Engineer: How does a nanobody grip a largely nonpolar helix beside a strand bearing both kinds of charge? That is the problem posed by this site on a bacterial nuclear transport factor 2 family protein.

The target sequence is: MSIAVMLPVYLNQLSGGRTLNCCGLMHHDAEQYENGELFARGRNEALARQRSFREGITEFSASLLDSRIEGNSALLHVQYAWTAADGTRHCQPGIHLQRWEGRMIRREDFWVGEQYEARRSQYFPDPA

The starting nanobody is: EVQLVESGGGLVQAGGSLRLSCVASGITISNKILAWYRQPPGNERDWVATIYKNIKLYADSVKGRFTVSRDNAKNTLYLQMNSLEPEDTATYYCWDDKNDIWGQGTLVTVSS

Co-folded model of the target and the binder:
């Protein structure tokens, strides 16, 4: 099962803060959606947006809180943190849904900010 | 030639524990994508766990009960199986992504 093999490679890059390398596991025409809106059309745009975000910030980290594989989809619960250019510290949890095709990502939806909690409750509910 | 050899299977009571070993020869297992699969009697082979560097992933059915690990000095992959259930009865195989090779398997039988 290609996702079970390649997701650990993706997660190793993410955990090391190497998010530009994470883009390398996207198909060239893969799409990303943030909070339901098109964020990047294609790997090159995804890379450019990631590069732009990483400029001007420091102390970036990503911590995997939980993950789940369902067929060719991966669900990721991640905690992000960074220091903005003005010195402000940010902490942002997120939920990612990745659809894999072979050994690469075809589509990724992620939810942060106002839409985070609804998706966390949907995909990673608290124990009853 | 690259070879993987599993061991440690056997008969165990429900609720018990076993540790499986997979000794590799002909390759160094450090920094490789390695996995455990299992084949229940009369069924297809199912993915159990994958290890790559410090990342470990598990099938939902074994999460919290099984732990994959490796010892680079012994060139050995491990699967620690706790809280075993009869549904865990299967032949367990280790697998190496780079060479796409399997071990011969080791049988685990969990009795009620």

Analyst: Every structure and binding effect here is computed, not measured. Numbering runs sequentially along each chain, without an antibody scheme. The binder's CDR2 lies against the target's helix, from Ala4 to Asn12, while its framework reaches the strand around Arg68. Each trial alters the reference, the best binder so far.

Engineer: What does glycine in place of Asp97, in CDR3, do?

Analyst: Predicted binding hardly moves, so the reference stays. Aspartate touches the target's Val5 and forms a salt bridge with its Arg103. Glycine does neither, which suggests those contacts are dispensable.

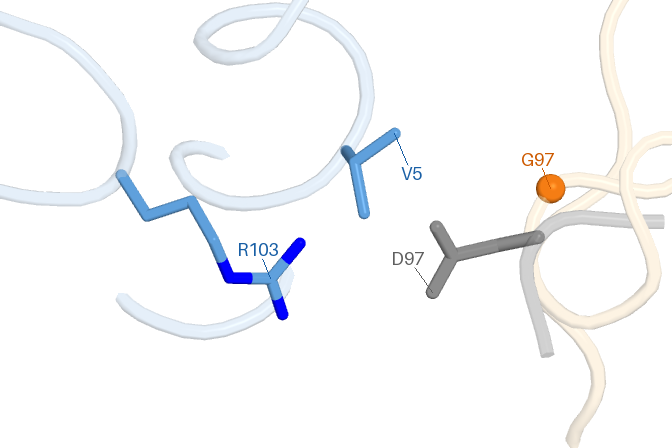
Glycine replacing Asp97 near Val5 and Arg103, with the old side chain gray, the new residue orange and target residues blue. The close-ups each come from a single predicted structure, whose polar contacts are dashed; the text follows the consensus of the predictions, so the two can differ.

Engineer: And isoleucine in place of Thr50, in CDR2?

Analyst: That is predicted to impair binding severely. Threonine hydrogen-bonds to the backbone of the target's Ala4 and rests against its Pro8. Isoleucine is larger and lacks a hydroxyl, either of which could explain why no reliable complex emerges.

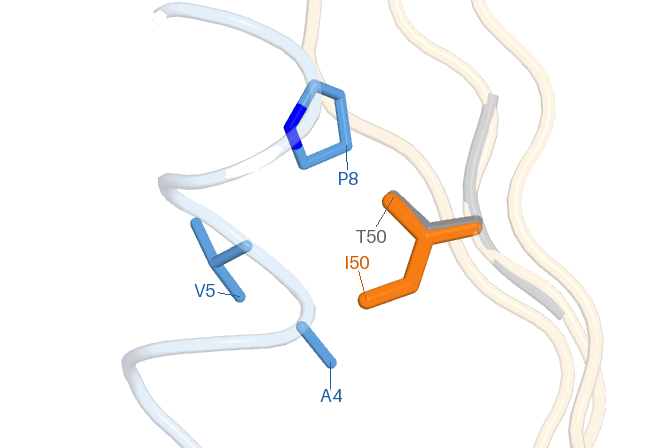
Isoleucine replacing Thr50, overlaid on the earlier pose by target Ala4, Val5 and Pro8.

Engineer: What about aspartate in place of Leu57, also in CDR2?

Analyst: Predicted binding suffers badly, and the nanobody finds no convincing position. Leucine covers the target's Leu7 and Pro8, where a carboxylate would probably shed water without gaining a polar partner.

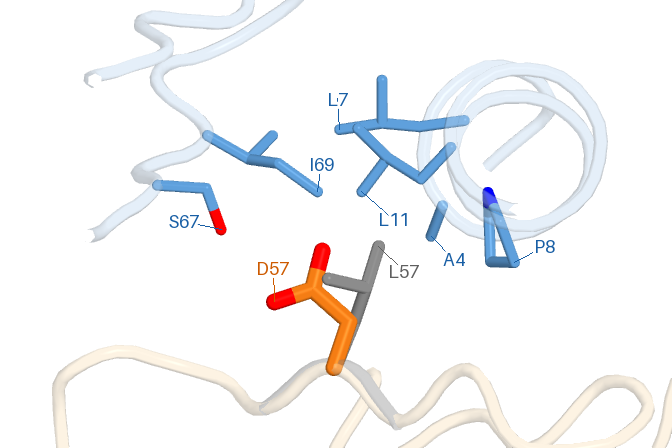
Aspartate replacing Leu57, overlaid on the earlier pose by target Leu7, Pro8 and Ile69.

Engineer: How does leucine in place of CDR2's Ile55 fare?

Analyst: It is predicted to impair binding. Both isomers touch the target's Pro8, Leu11 and Asn12. Elsewhere, the binder's Leu57 gains contacts while its Thr50 and Asp60 lose some. Branching at the beta carbon, next to the backbone, may matter here.

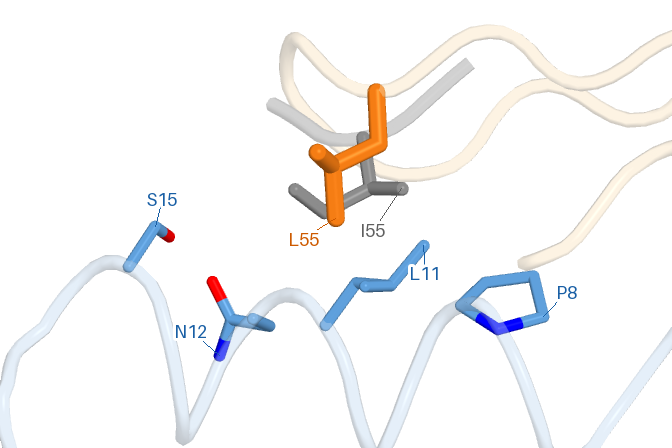
Leucine replacing Ile55 beside target Pro8, Leu11 and Asn12.

Engineer: And tryptophan in place of Ile55?

Analyst: This too is expected to impair binding. The ring keeps isoleucine's partners, reaches the target's Ser15 and hydrogen-bonds to its Asn12. Yet the binder's Thr50 and Asp60 again lose contacts, so local gains may come at the expense of overall fit.

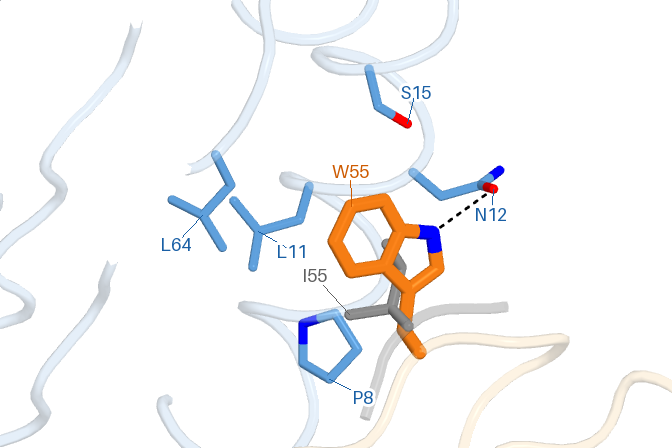
Tryptophan replacing Ile55 beside target Pro8, Leu11, Asn12 and Ser15.

Engineer: What happens with isoleucine in place of Leu57?

Analyst: It is predicted to improve binding and joins the reference. Isoleucine retains the target's Leu7 and Pro8 and adds its Ala4 and Ile69. Bridging helix and strand with one nonpolar side chain plausibly outweighs the packing that the binder's Asp60 loses.

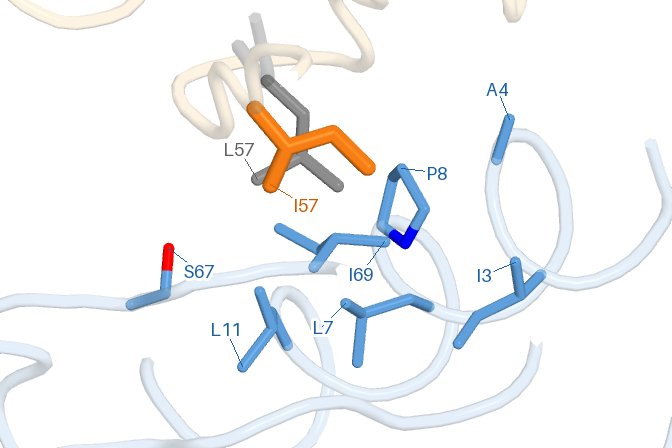
Isoleucine replacing Leu57 among target Ala4, Leu7, Pro8 and Ile69.

Engineer: What does tyrosine in place of Asp97 do?

Analyst: The prediction is that it greatly impairs binding. Where aspartate touches the target's Val5, tyrosine meets Pro8, and the nanobody docks differently. That rearrangement makes a purely local explanation unsafe.

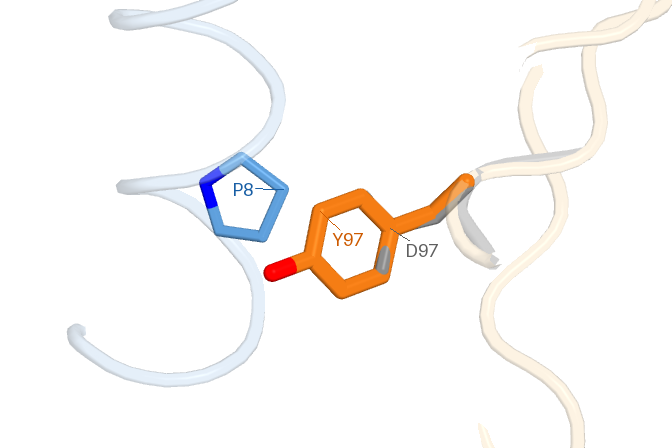
Tyrosine replacing Asp97 by target Pro8, with the old binder overlaid on the new pose.

Engineer: How about threonine in place of Ile55?

Analyst: Binding is predicted to stay level, and isoleucine remains. Threonine touches the same three target residues and adds a hydrogen bond to Asn12, amid mixed changes elsewhere. It shares isoleucine's beta branch, supporting the idea that shape counts.

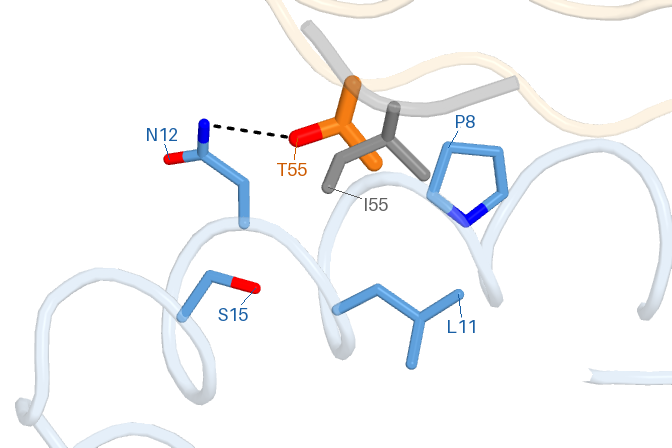
Threonine replacing Ile55 beside target Pro8, Leu11 and Asn12.

Engineer: And asparagine in place of Asp97?

Analyst: It makes little predicted difference and is not kept. The amide touches the target's Val5 just as aspartate does, so the charge appears optional.

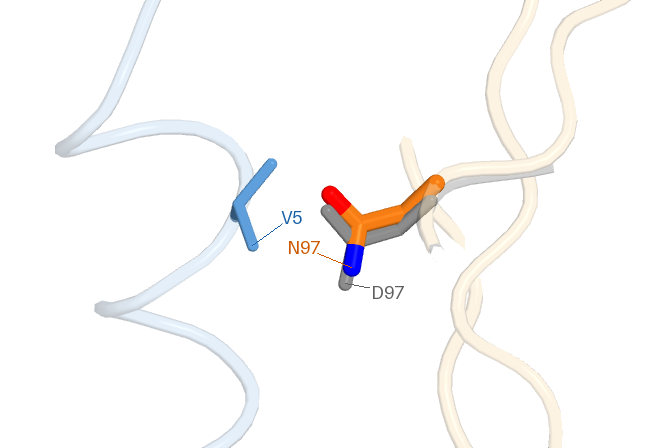
Asparagine replacing Asp97 beside target Val5.

Engineer: What comes of isoleucine in place of Tyr58, in CDR2?

Analyst: The substitution is predicted to improve binding and is carried forward. Either residue only grazes the target's Ile69. However, the binder's Thr50 now presses against the target's Ala4, and its Asp60 forms a backbone-to-backbone hydrogen bond with Ile69. The benefit seems indirect, perhaps from a better-seated strand.

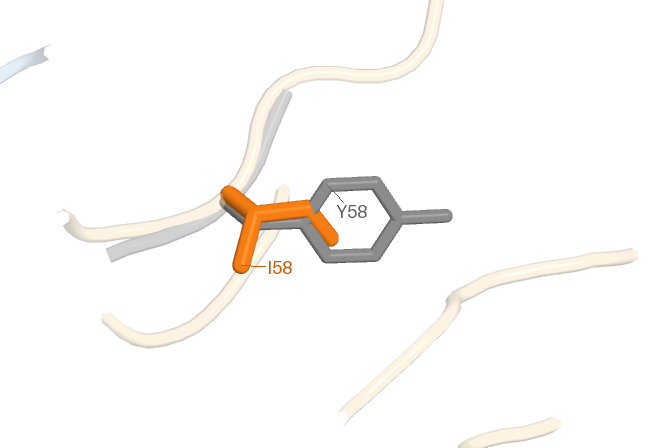
Isoleucine replacing Tyr58, with no target residue near enough to draw.

Engineer: What about serine in place of Thr50 together with leucine in place of CDR2's Lys53?

Analyst: Together they are predicted to improve binding, and both enter the reference. Serine keeps the hydrogen bond to the target's Ala4 but gives up threonine's packing on Ala4 and Pro8. Position 53 only brushes the target's Asn12, before and after. The binder's Tyr37 gains a hydrogen bond to the backbone of the target's Met1. A smaller residue may let the surfaces settle, but neither substitution can be credited alone.

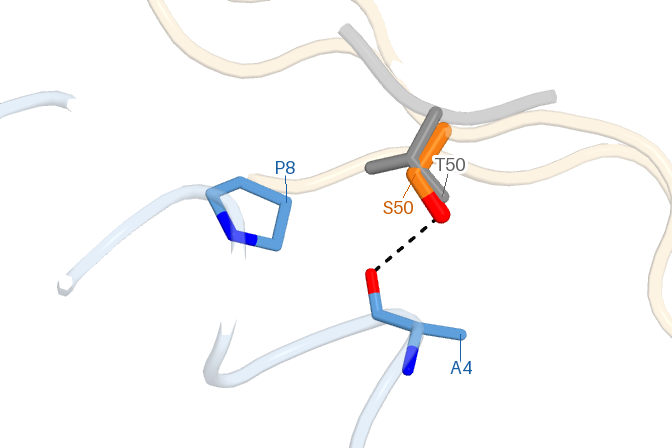
Serine replacing Thr50 near target Ala4 and Pro8.

Engineer: And threonine in place of Ser50, with methionine in place of Ile57?

Analyst: This pair is expected to impair binding sharply. Threonine regains the target's Pro8, and methionine keeps isoleucine's contacts with Leu7, Pro8 and Ile69, but the binder's Asp60 loses its backbone hydrogen bond. Methionine's flexibility might contribute, though the two effects cannot be separated.

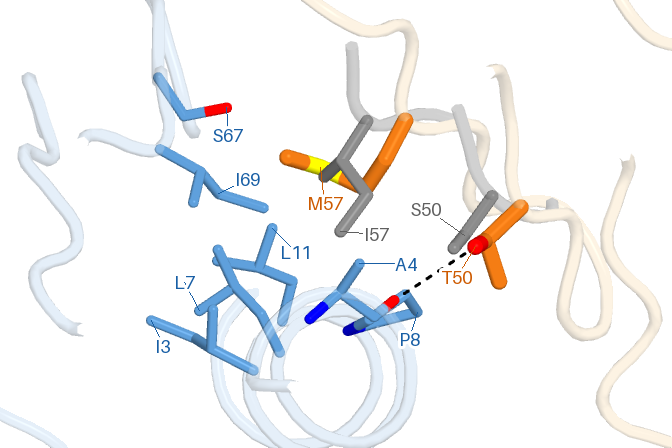
Methionine replacing Ile57 and threonine replacing Ser50, near target Ala4, Leu7, Pro8 and Ile69.

Engineer: What does aspartate in place of Ser50 do?

Analyst: It is predicted to impair binding drastically, leaving no trustworthy pose. Serine probably donates its hydrogen bond to the backbone carbonyl of the target's Ala4. A carboxylate cannot do that, and would bring charge into a nonpolar patch.

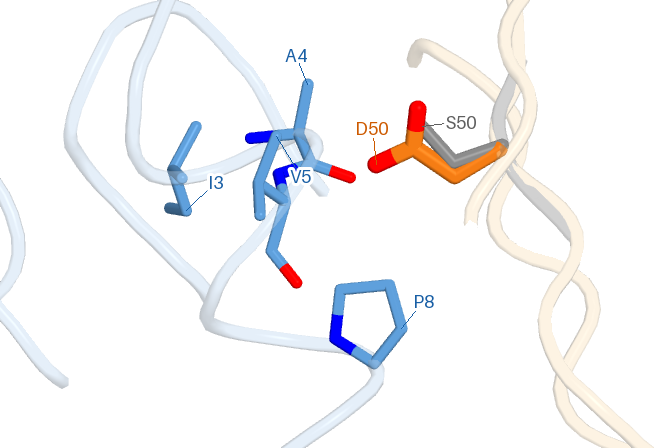
Aspartate replacing Ser50, overlaid on the earlier pose by target Ala4, Val5 and Pro8.

Engineer: How does leucine in place of Lys32, in CDR1, fare?

Analyst: Predicted binding is essentially unchanged, and lysine stays. Neither side chain makes lasting contact with the target.

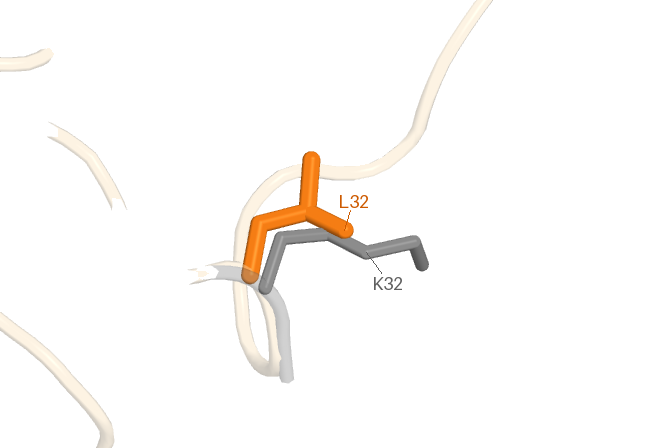
Leucine replacing Lys32, with no target residue near enough to draw.

Engineer: And glutamine in place of Ile55?

Analyst: Expect it to impair binding heavily, with no dependable docking. Isoleucine's packing on the target's Pro8, Leu11 and Asn12 may be hard to reproduce with a long, flexible side chain. Since threonine is tolerated, polarity alone is an unlikely cause.

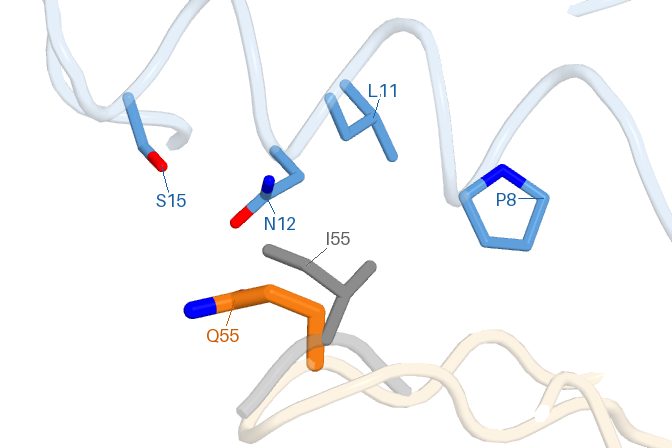
Glutamine replacing Ile55, overlaid on the earlier pose by target Pro8, Leu11 and Asn12.

Engineer: What about leucine in place of Ile58?

Analyst: It is predicted to impair binding markedly. Both residues scarcely reach the target's Ile69, so the contacts do not explain it. Isoleucine's preference for strand conformations is one possibility.

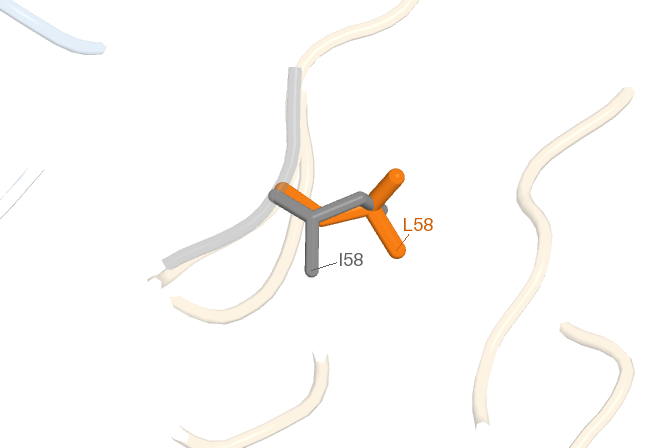
Leucine replacing Ile58, with no target residue near enough to draw.

Engineer: What happens with phenylalanine in place of Ile55?

Analyst: Predicted binding falls steeply. The ring adds the target's Ser15 to isoleucine's contacts. Despite gains elsewhere, the binder's Tyr37 loses its hydrogen bond to the target's Met1, and its Asp60 loses a salt bridge to Arg68. As with tryptophan, bulk may unsettle distant contacts.

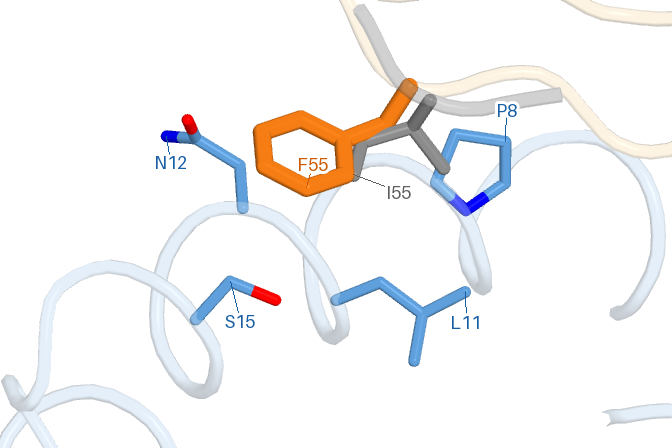
Phenylalanine replacing Ile55 beside target Pro8, Leu11, Asn12 and Ser15.

Engineer: And aspartate in place of CDR1's Ser30, with tyrosine in place of Asp97?

Analyst: The pair is predicted to leave binding much as it is, and neither is kept. Position 30 stays clear of the target, while tyrosine keeps the contact with the target's Val5 and hydrogen-bonds to its Arg103. Tyrosine's earlier penalty evidently depends on context, whether the updated reference or the accompanying substitution.

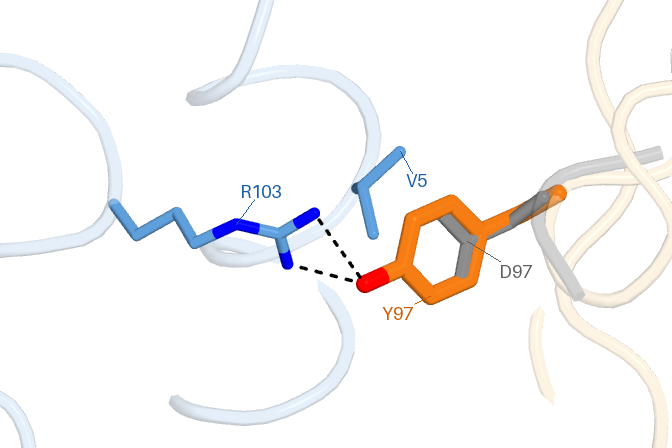
Tyrosine replacing Asp97 beside target Val5 and Arg103.

Engineer: What about phenylalanine in place of both Ile33, in CDR1, and Tyr52, in CDR2?

Analyst: The combination is predicted to impair binding severely, and no credible complex forms. In the reference, Ile33 touches the target's Val5, and Tyr52 covers its Pro8, Val9 and Asn12. Added bulk at 33, the missing hydroxyl at 52, or both could be responsible.

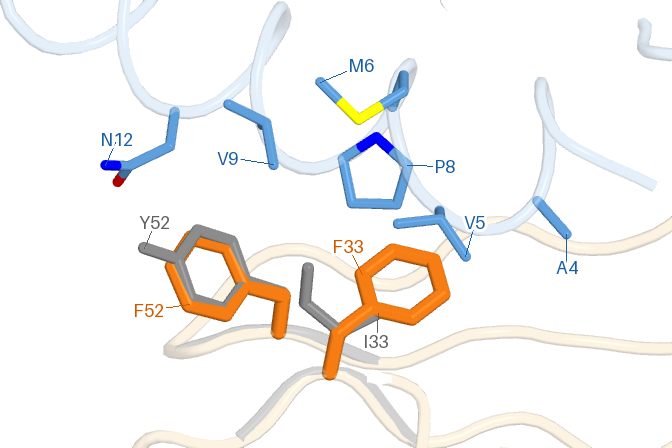
Phenylalanines replacing Ile33 and Tyr52, overlaid on the earlier pose by target Val5, Pro8, Val9 and Asn12.

Engineer: Which design comes out best?

Analyst: The one carrying Ser50, Leu53, Ile57 and Ile58, which is predicted to bind far better than the start, with a confidently modelled interface.

Its sequence is: EVQLVESGGGLVQAGGSLRLSCVASGITISNKILAWYRQPPGNERDWVASIYLNIKIIADSVKGRFTVSRDNAKNTLYLQMNSLEPEDTATYYCWDDKNDIWGQGTLVTVSS

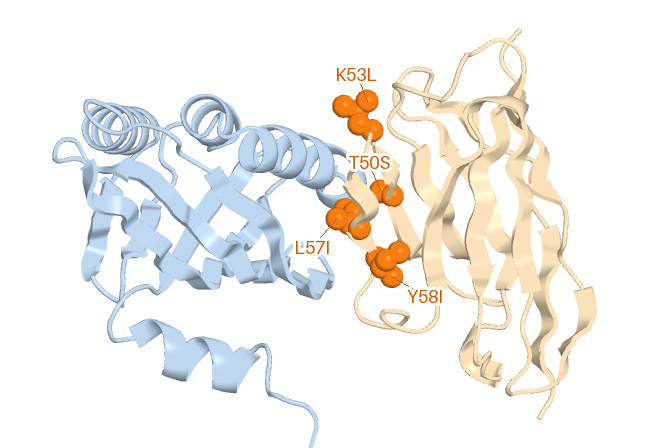
The final complex, with the target pale blue, the binder pale orange and side chains that differ from the start as orange spheres.

Engineer: So what does this target want from a binder?

Analyst: The predictions favor compact side chains fitted closely to its helix. On the binder, that means a small hydroxyl residue at 50 for the target's Ala4 backbone, beta-branched isoleucine or threonine at 55, isoleucine at 57 spanning helix and strand, and isoleucine at 58 in apparent support.

Around these, the binder's Tyr52 covers the target's Pro8, Val9 and Asn12, Ile33 and Trp95 meet its Val5, and Trp47 spans its Met1, Ala4 and Ile69. Polar anchors run from the binder's Tyr37 to Met1, Asp60 to Arg68 and Ile69, and Lys63 to Asp66 and Ser67. Binder positions 32 and 97 look more forgiving, though tyrosine at 97 is unreliable.

The predictions argue against aspartate at 50 or 57, isoleucine at 50, rings or glutamine at 55, leucine at 55 or 58, and paired phenylalanines at 33 and 52. Extra local contacts seem to help only when the rest of the interface stays seated.